# Variants of a minibinder against enterobactin synthase component D

The target is enterobactin synthase component D from Sulfitobacter.

Target sequence: MLDTAAILKAARGLFDVPLGVGLTDPAAVQPPLYPVEEQALTGAIPARRREFAAGRAAARLALLDAGHPAQAIPVQDNRAPVWPRKIVGSITHSRQLCLAVVSGEAQALGVDAEIVQAMDEDMVSTICSEREISQESVLSRDRLALTIFCAKEAAYKAQFPLTGALFGFEVLDVSVYPDAGCFDARFTRTVGPFAVGDSLPGRFAEVAGHLVTGVAIGQRDAEGA

Starting binder sequence: MREVEEIKVVVISGKLIAEVKFKGDDEYIDVSKPLIEPGVEPLEHEGVKFRFGENEIIIDAKNEIIVVEPLEDEDTYKIRYFKK

Backbone model:
């Protein structure tokens, strides 16, 4: 059984903004979906319906945790969630958990959760550039590669609501700072308002057999609050 | 409809990642994001469709159909290509 409290604490630690966090078990029975949410599930097999329901349940728990009413979170035409007015969020899952974060104090959020696992060379070569996997690190090669993947997923999810851009792994160049539990995801191409060299800062933590990453865009830091 | 030059498929942590390189382009794009939220079926992107079957993922592209089937342990997969 996963340590729910530890996972929630780790997720909160990935962000400096006021944050709501929610966590559900994708294998458990979830509350019914709102009718408007059902529209995204036309033709979905039962397993996909369960994942969606668990993700939306986690998102509603995150809203409640942040002091907002639970409400429908439909899917846009570009498949991104439709968050309540002035709220942004992100939803992630593994076979063992669904995790959602929300905030009213950021432009966008991205979160990713991955079961800790080995990374074979095909995975590494697809996800990581030579520079990324060769960077000096106290992390093993497998853990560095997984961290880079998890960072790219969180950064991608954070920027997507702002840009609508689809791009591959090479468009982000990740530097990992394990002692500080943080990373930078730097754009190697112009993407919407982001110029080459612009960076999305993020944080990561290992908890309950998972690696979790978070990226916020437009978040107030503690110094500039 | 754009013609697909290459498709790279990787399964990581039980998640399918599909990168497509269209003919004439220099770079891959990830057509699985954000089209893969928990439980959400992806939509068509420039003529490439994704479908989630019972135990497989089907990529329906201009010149080929690609079937990705996760193996029993979910850390490996089988990719089959079918010419149209």
């Amino acid at each position: 059984m996963l340590d729910t409290a530890a996972i929630l604490k780790a997720a909160r630690g990935l962000f400096d903004v006021p944050l709501g966090v929610g966590l559900t078990d994708p294998a458990a029975v979830q509350p019914p979906l709102y009718p408007v949410e059902e529209q995204a599930l036309t033709g979905a097999i039962p397993a996909r319906r369960r994942e969606f329901a668990a993700g939306r349940a986690a998102a509603r728990l995150a809203l409640l945790d942040a002091g907002h009413p639970a409400q429908a979170i439909p899917v846009q035409d570009n498949r991104a969630p439709v968050w309540p007015r002035k709220i942004v969020g992100s939803i992630t899952h593994s076979r063992q958990l669904c995790l959602a974060v929300v905030s009213g104090e950021a432009q966008a959020l991205g979160v990713d959760a991955e079961i800790v696992q080995a990374m074979d060379e095909d995975m590494v070569s697809t996800i990581c550039s030579e520079r990324e996997i060769s960077q000096e690190s106290v992390l093993s090669r497998d853990r560095l590669a997984l961290t880079i993947f998890c960072a790219k997923e969180a950064a991608y999810k954070a920027q997507f609501p702002l840009t609508g851009a689809l791009f591959g792994f090479e468009v982000l160049d990740v530097s990992v700072y394990p002692d500080a539990g943080c990373f930078d995801a730097r754009f190697t191409r112009t993407v919407g308002p982001f110029a080459v060299g612009d960076s999305l800062p993020g944080r990561f933590a290992e908890v309950a057999g998972h690696l979790v990453t978070g990226v916020a865009i437009g978040q107030r830091d503690a110094e500039g609050a | 409809m754009r013609e697909v030059e290459e498709i790279k498929v990787v399964v990581i942590s039980g998640k399918l990642i599909a990168e497509v390189k269209f003919k004439g382009d220099d770079e891959y794009i990830d057509v699985s994001k954000p089209l893969i939220e928990p439980g959400v079926e992806p939509l068509e992107h420039e003529g490439v469709k994704f479908r989630f079957g019972e135990n497989e993922i089907i990529i329906d592209a201009k010149n080929e159909i690609i079937v990705v089937e996760p193996l029993e342990d979910e850390d490996t997969y089988k990719i089959r290509y079918f010419k149209k």

All structures and binding outcomes described here are computed predictions, not experimental measurements.

## Mutant 1: I17H, D30R, P38F

In the starting binder, I17 (strand 2) rests against target F149 and F169, D30 (strand 3) lies near the like-charged target E153, and P38 (helix 1) contacts target E51 and H93. The prediction places the triple mutant far above the start, and it becomes the parent.

R30 forms a salt bridge with target E153, lies against Y156, F167, G168 and F169, and pairs its backbone with that of F167. Binder H17 retains target F149, while F38 only grazes the target. The pose shifts, and binder S13 and K15 lose their bonds to target E114. Turning repulsion into attraction at position 30 probably helps, although no mutation is tested alone.

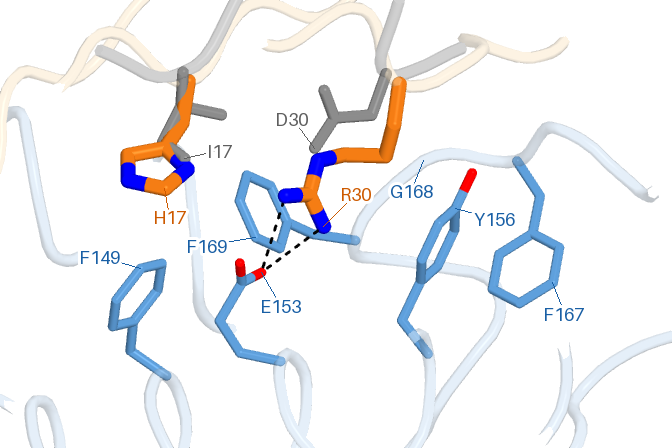
D30R and I17H, with old side chains in gray, new ones in orange, and target F149, E153, Y156 and F169 among the residues in blue. The close-ups each come from a single predicted structure, whose polar contacts are dashed; the description keeps to bonds found in a majority of the models.

## Mutant 2: I29S, F38L, D75N

Binder I29 (strand 3) contacts target L166, F38 brushes target P81, Y156 and K157, and loop residue D75 just reaches target Q117. In this mutant, predicted recognition of the target is far poorer, and the parent is kept.

No reliable pose emerges, so new contacts cannot be assigned. Serine may remove hydrophobic support at target L166, and leucine may substitute poorly for the aromatic ring, but the effects cannot be separated.

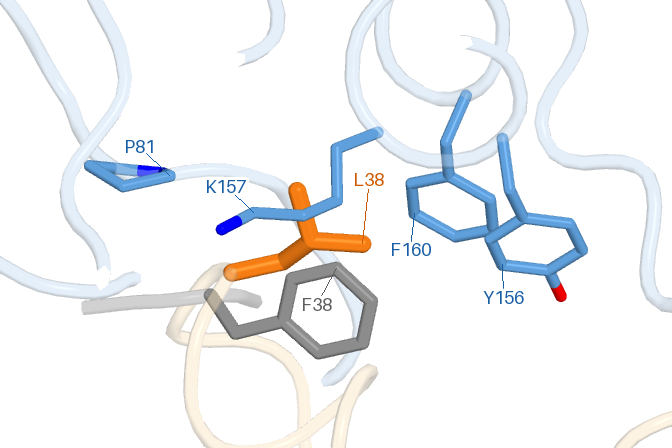
F38L with target P81, Y156, K157 and F160.

## Mutant 3: E41T

Binder E41 sits in a loop and has no persistent contact with the target. The modelled interaction is essentially unaffected by E41T, which is not retained. Threonine finds no steady partner either, which likely explains the indifference.

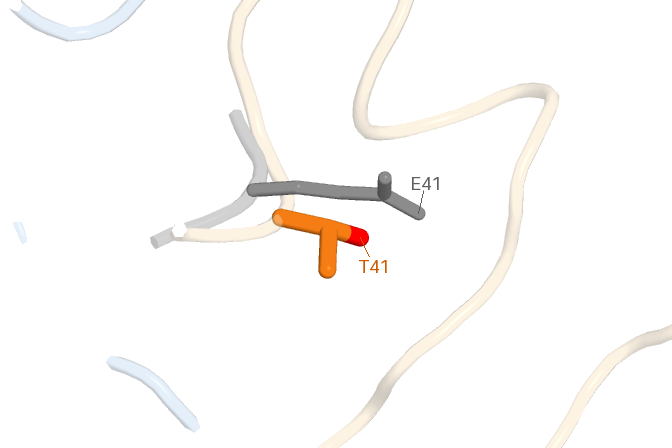
E41T, with no target residue near enough to be drawn.

## Mutant 4: R30L, I36L, E54K

Binder R30 pairs with target E153 amid aromatic residues, I36 (helix 1) touches target F52, and loop residue E54 touches target I45. The computed ranking puts this mutant far below the parent, which stands.

L30 keeps the backbone bond to target F167 and the contact with F169, but loses E153, Y156 and G168. Binder L36 adds contacts with target E51, H93 and R56, and binder K54 stays against target I45. Loss of the arginine's charge and reach is the likeliest cause, though the other mutations may contribute.

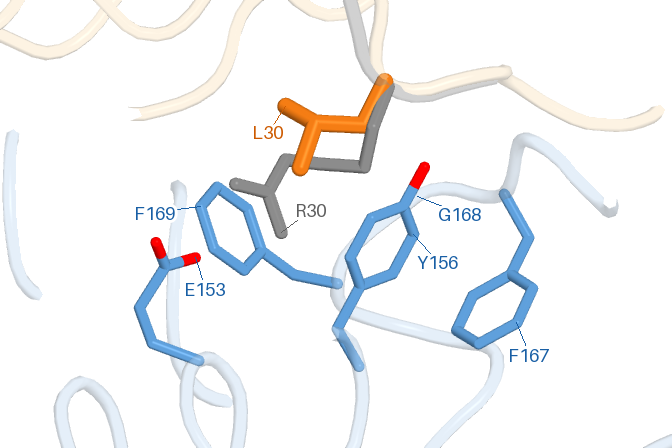
R30L with target E153, Y156, F167, G168 and F169.

## Mutant 5: V11Q

Binder V11 (strand 1) makes only glancing contact with target M123. With V11Q, predicted recognition is about the same, and the parent is unchanged. Glutamine skims target Q117 and M123 while neighbouring contacts rearrange, suggesting that this side chain is peripheral.

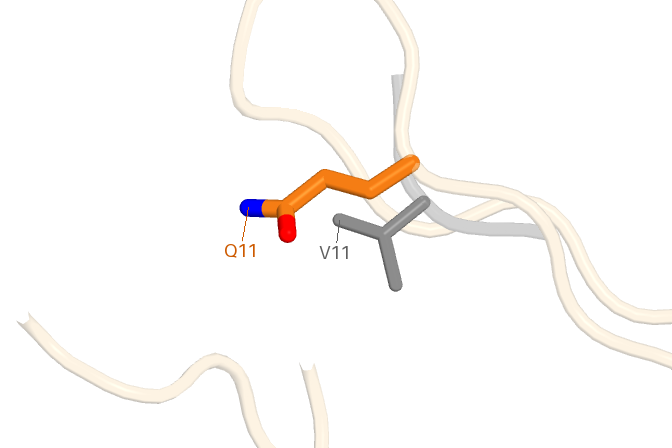
V11Q, with no target residue close enough to appear.

## Mutant 6: Y28K, E37W, P42W

Binder loop residue Y28 shares a backbone hydrogen bond with target G168. Binder E37 (helix 1) touches target I91 and hydrogen-bonds to H93, while binder P42 (strand 4) has no stable partner. The predicted interaction changes little, and none of the mutations is carried forward.

K28 preserves the backbone bond, which plausibly needs no particular side chain. W37 lightly touches target R56, P81 and I91, and W42 makes no lasting contact, so neither large ring appears to find a pocket.

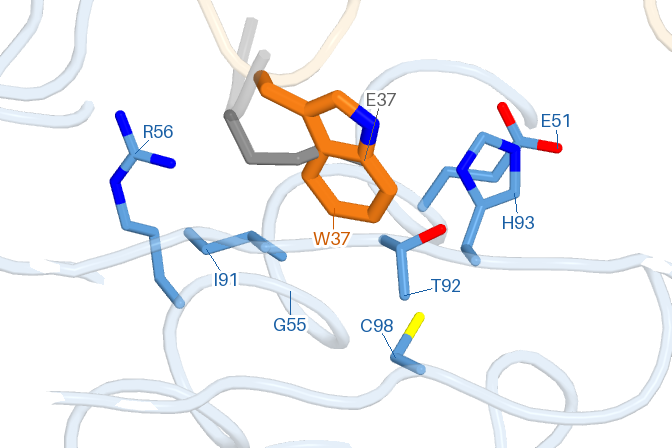
E37W with nearby target residues, including R56, I91, T92 and H93.

## Mutant 7: K15N

Binder K15 (strand 2) lies against target H93 and hydrogen-bonds to its backbone. K15N is predicted to be roughly level with the parent and is set aside. The shorter asparagine has no steady contact, and binder E37 also loses its bond to target H93. These interactions seem to contribute little in this parent.

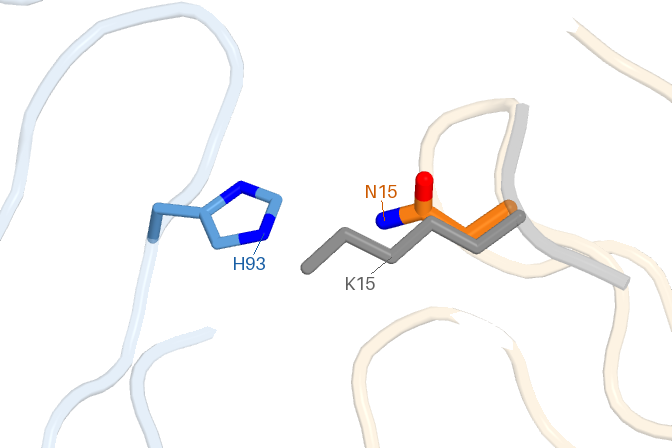
K15N with target H93.

## Mutant 8: P42E

Binder P42, in strand 4, does not consistently touch the target. In the P42E mutant, predicted recognition is better, and it becomes the parent.

The E42 backbone hydrogen-bonds to target N78. Binder K15 trades its bond to target H93 for a salt bridge with target E51, and binder F38 gains a backbone bond to target R56 and contact with A80. Removing proline frees a backbone amide and may let the segment settle differently. Tryptophan here gives no predicted gain in mutant 6, so the choice of replacement or the accompanying mutations probably matter too.

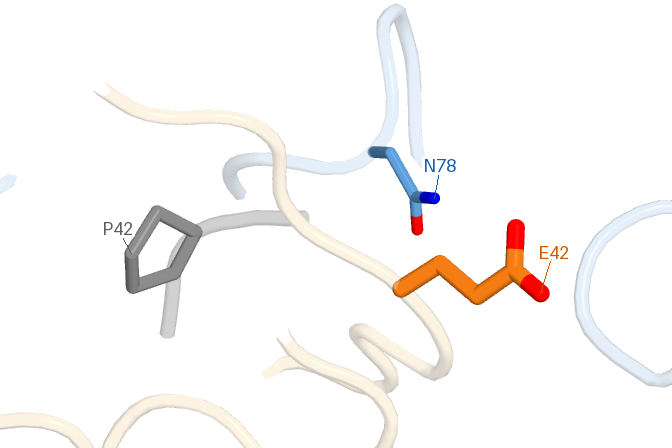
P42E with target N78, showing the old binder laid onto the new pose.

## Mutant 9: I12Q

Binder I12 (strand 1) sits against target F149. The modelled interaction suffers with I12Q, and isoleucine is kept.

Glutamine contacts target M123 instead. The backbone bond from binder S13 to target Q117 is lost, as is the contact of binder D75 with target M123. A polar amide is probably a poorer partner than a branched hydrocarbon for the F149 ring.

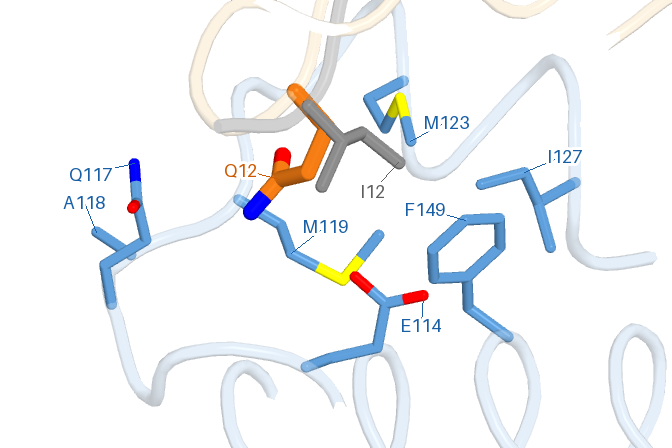
I12Q with surrounding target residues, including Q117, M123, I127 and F149.

## Mutant 10: K15Y

In the current parent, binder K15 forms a salt bridge with target E51. The calculation ranks K15Y above the parent, and the mutation is carried forward.

Tyrosine hydrogen-bonds to the same glutamate. Binder I36 gains contact with target R48 and the binder E44 backbone bonds to target R79, while binder R30 and E42 lose their links to target G168 and N78, respectively. A long, rigid hydrogen-bond donor may suit this site better than flexible lysine or short asparagine, although the changes elsewhere could share the credit.

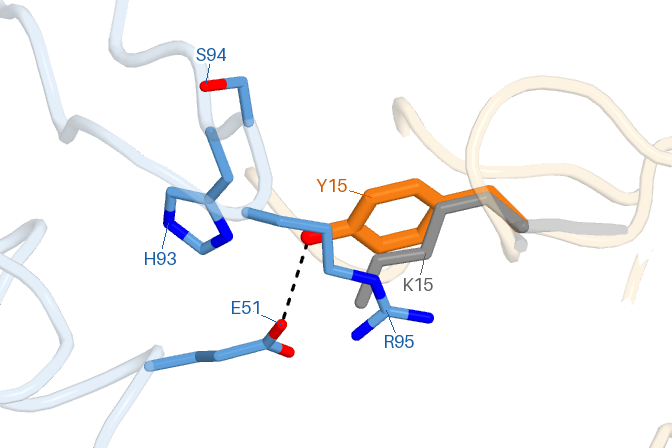
K15Y with target E51, H93, S94 and R95.

## Mutant 11: F38L

Binder F38 now nestles against target P81, K157 and F160, with its backbone bonded to target R56. With F38L alone, predicted recognition is far poorer, and the parent is retained.

Leucine touches the same side chains but lacks the backbone bond. Binder K33 loses its salt bridge to target D112, and binder E41 moves from target L41 and A44 to R48. The larger, flat ring may be needed to seat the helix, which would also be consistent with mutant 2.

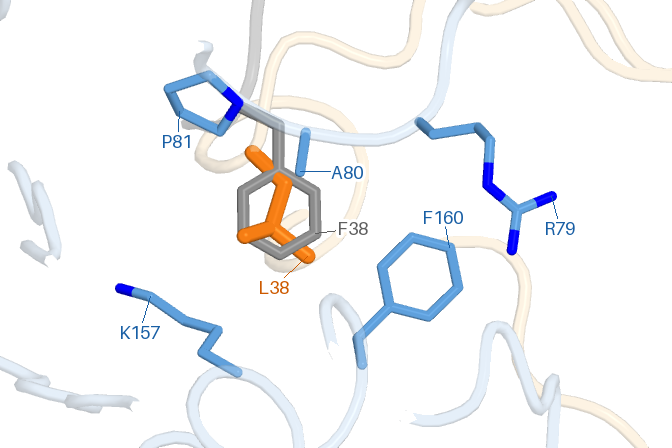
F38L with target R79, A80, P81, K157 and F160.

## Mutant 12: K33D, E37F, F38E

All three positions lie in helix 1. Binder K33 forms salt bridges with target D112 and E114 and bonds to the H93 backbone. Binder E37 hydrogen-bonds to target T92 and H93 and pairs with K157, despite lying near D112. Binder F38 meets target P81, K157 and F160. The predicted interaction weakens, and the mutations are dropped.

D33 has no steady contact, plausibly because the acidic target residues repel it. F37 reaches target F160, while E38 forms a salt bridge with target R56 and touches F52, P81 and I91. Binder P34 loses its contacts with target E153, Y156 and K157. The new interactions may partly offset the lost polar network and the missing ring at position 38, but individual effects are unresolved.

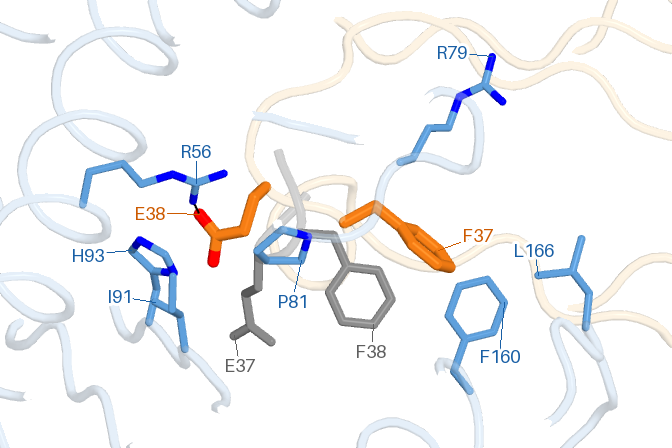
F38E and E37F with target residues including R56, P81, I91, H93 and F160.

## Mutant 13: H17Q

Binder H17 (strand 2) contacts target F149 and F169. The prediction places H17Q about level with the parent, so histidine stays. Glutamine keeps only F149, while binder I12, Y15 and R30 gain contacts with target M123, S94 and F167, respectively. A ring appears unnecessary at position 17.

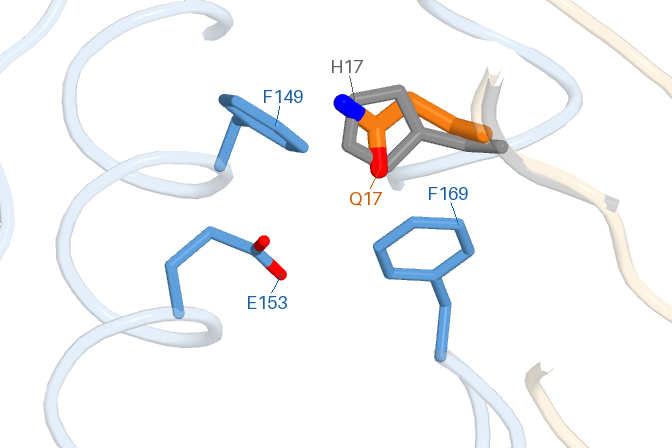
H17Q with target F149, E153 and F169.

## Mutant 14: E41D

Binder loop residue E41 now lies against target L41 and A44. In the E41D mutant, modelled recognition is intact but no better, and the parent stands. Aspartate instead forms a salt bridge with target R48, and binder E44 loses its backbone bond to target R79. The gains and losses may cancel.

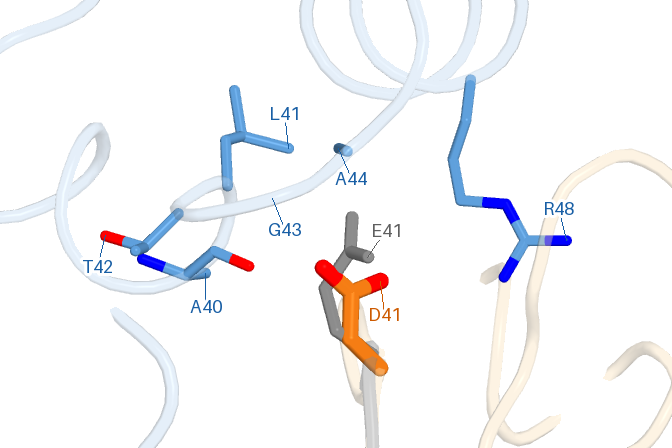
E41D with target residues including L41, A44 and R48.

## Mutant 15: E19D

Binder E19 (strand 2) touches target F169 and hydrogen-bonds to its backbone. The computed interaction is largely unaffected by E19D, which is not adopted. Aspartate preserves these contacts and also touches target G168, suggesting that either carboxylate can reach the backbone.

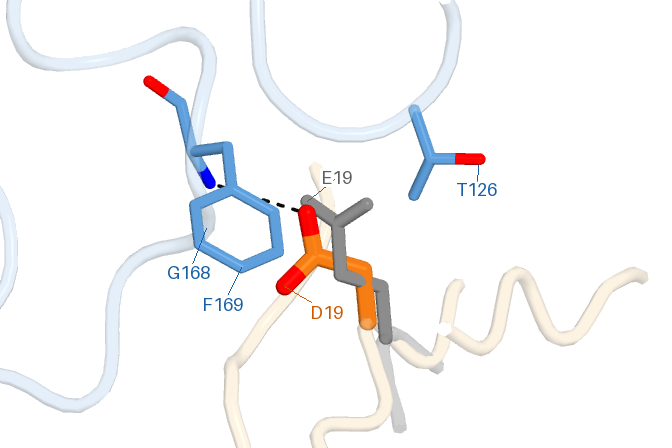
E19D with target T126, G168 and F169.

## Final design

The best design is mutant 10, which carries K15Y, I17H, D30R, P38F and P42E. It is predicted to bind far better than the start, and its interface is modelled with confidence.

Final binder sequence: MREVEEIKVVVISGYLHAEVKFKGDDEYIRVSKPLIEFGVEELEHEGVKFRFGENEIIIDAKNEIIVVEPLEDEDTYKIRYFKK

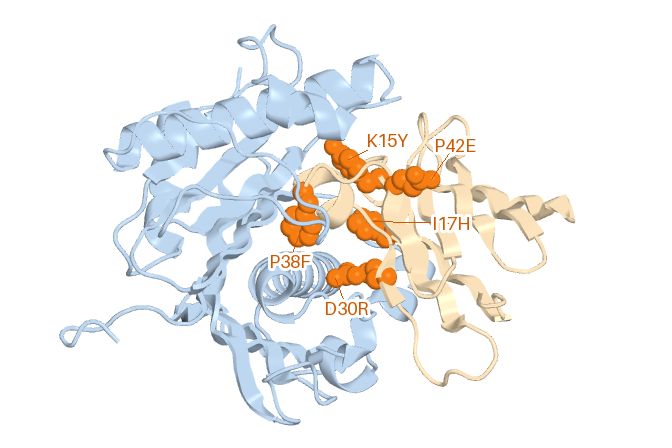
The final complex, with the target in pale blue, the binder in pale orange, and side chains that differ from the start as orange spheres.

## What the predictions favor

Single mutations give the clearest guidance. The predictions favor phenylalanine at binder position 38, against target P81, K157 and F160, and a hydrophobic side chain at 12, against target F149. They also favor tyrosine at 15, hydrogen-bonded to target E51, and glutamate over proline at 42, possibly for its effect on the backbone.

Combined mutations suggest, less firmly, that the target's acidic residues call for positive partners: arginine at binder position 30 for target E153, and lysine at 33 for target D112 and E114. They are also consistent with keeping a hydrophobic residue at 29, against target L166. Binder positions 11, 17, 19 and 41 tolerate the single substitutions tried, as 28 and 37 tolerate a combined change in an earlier parent.

The predictions argue against shrinking F38 to leucine or making I12 polar. More tentatively, they disfavor leucine or aspartate at 30, aspartate at 33 and serine at 29.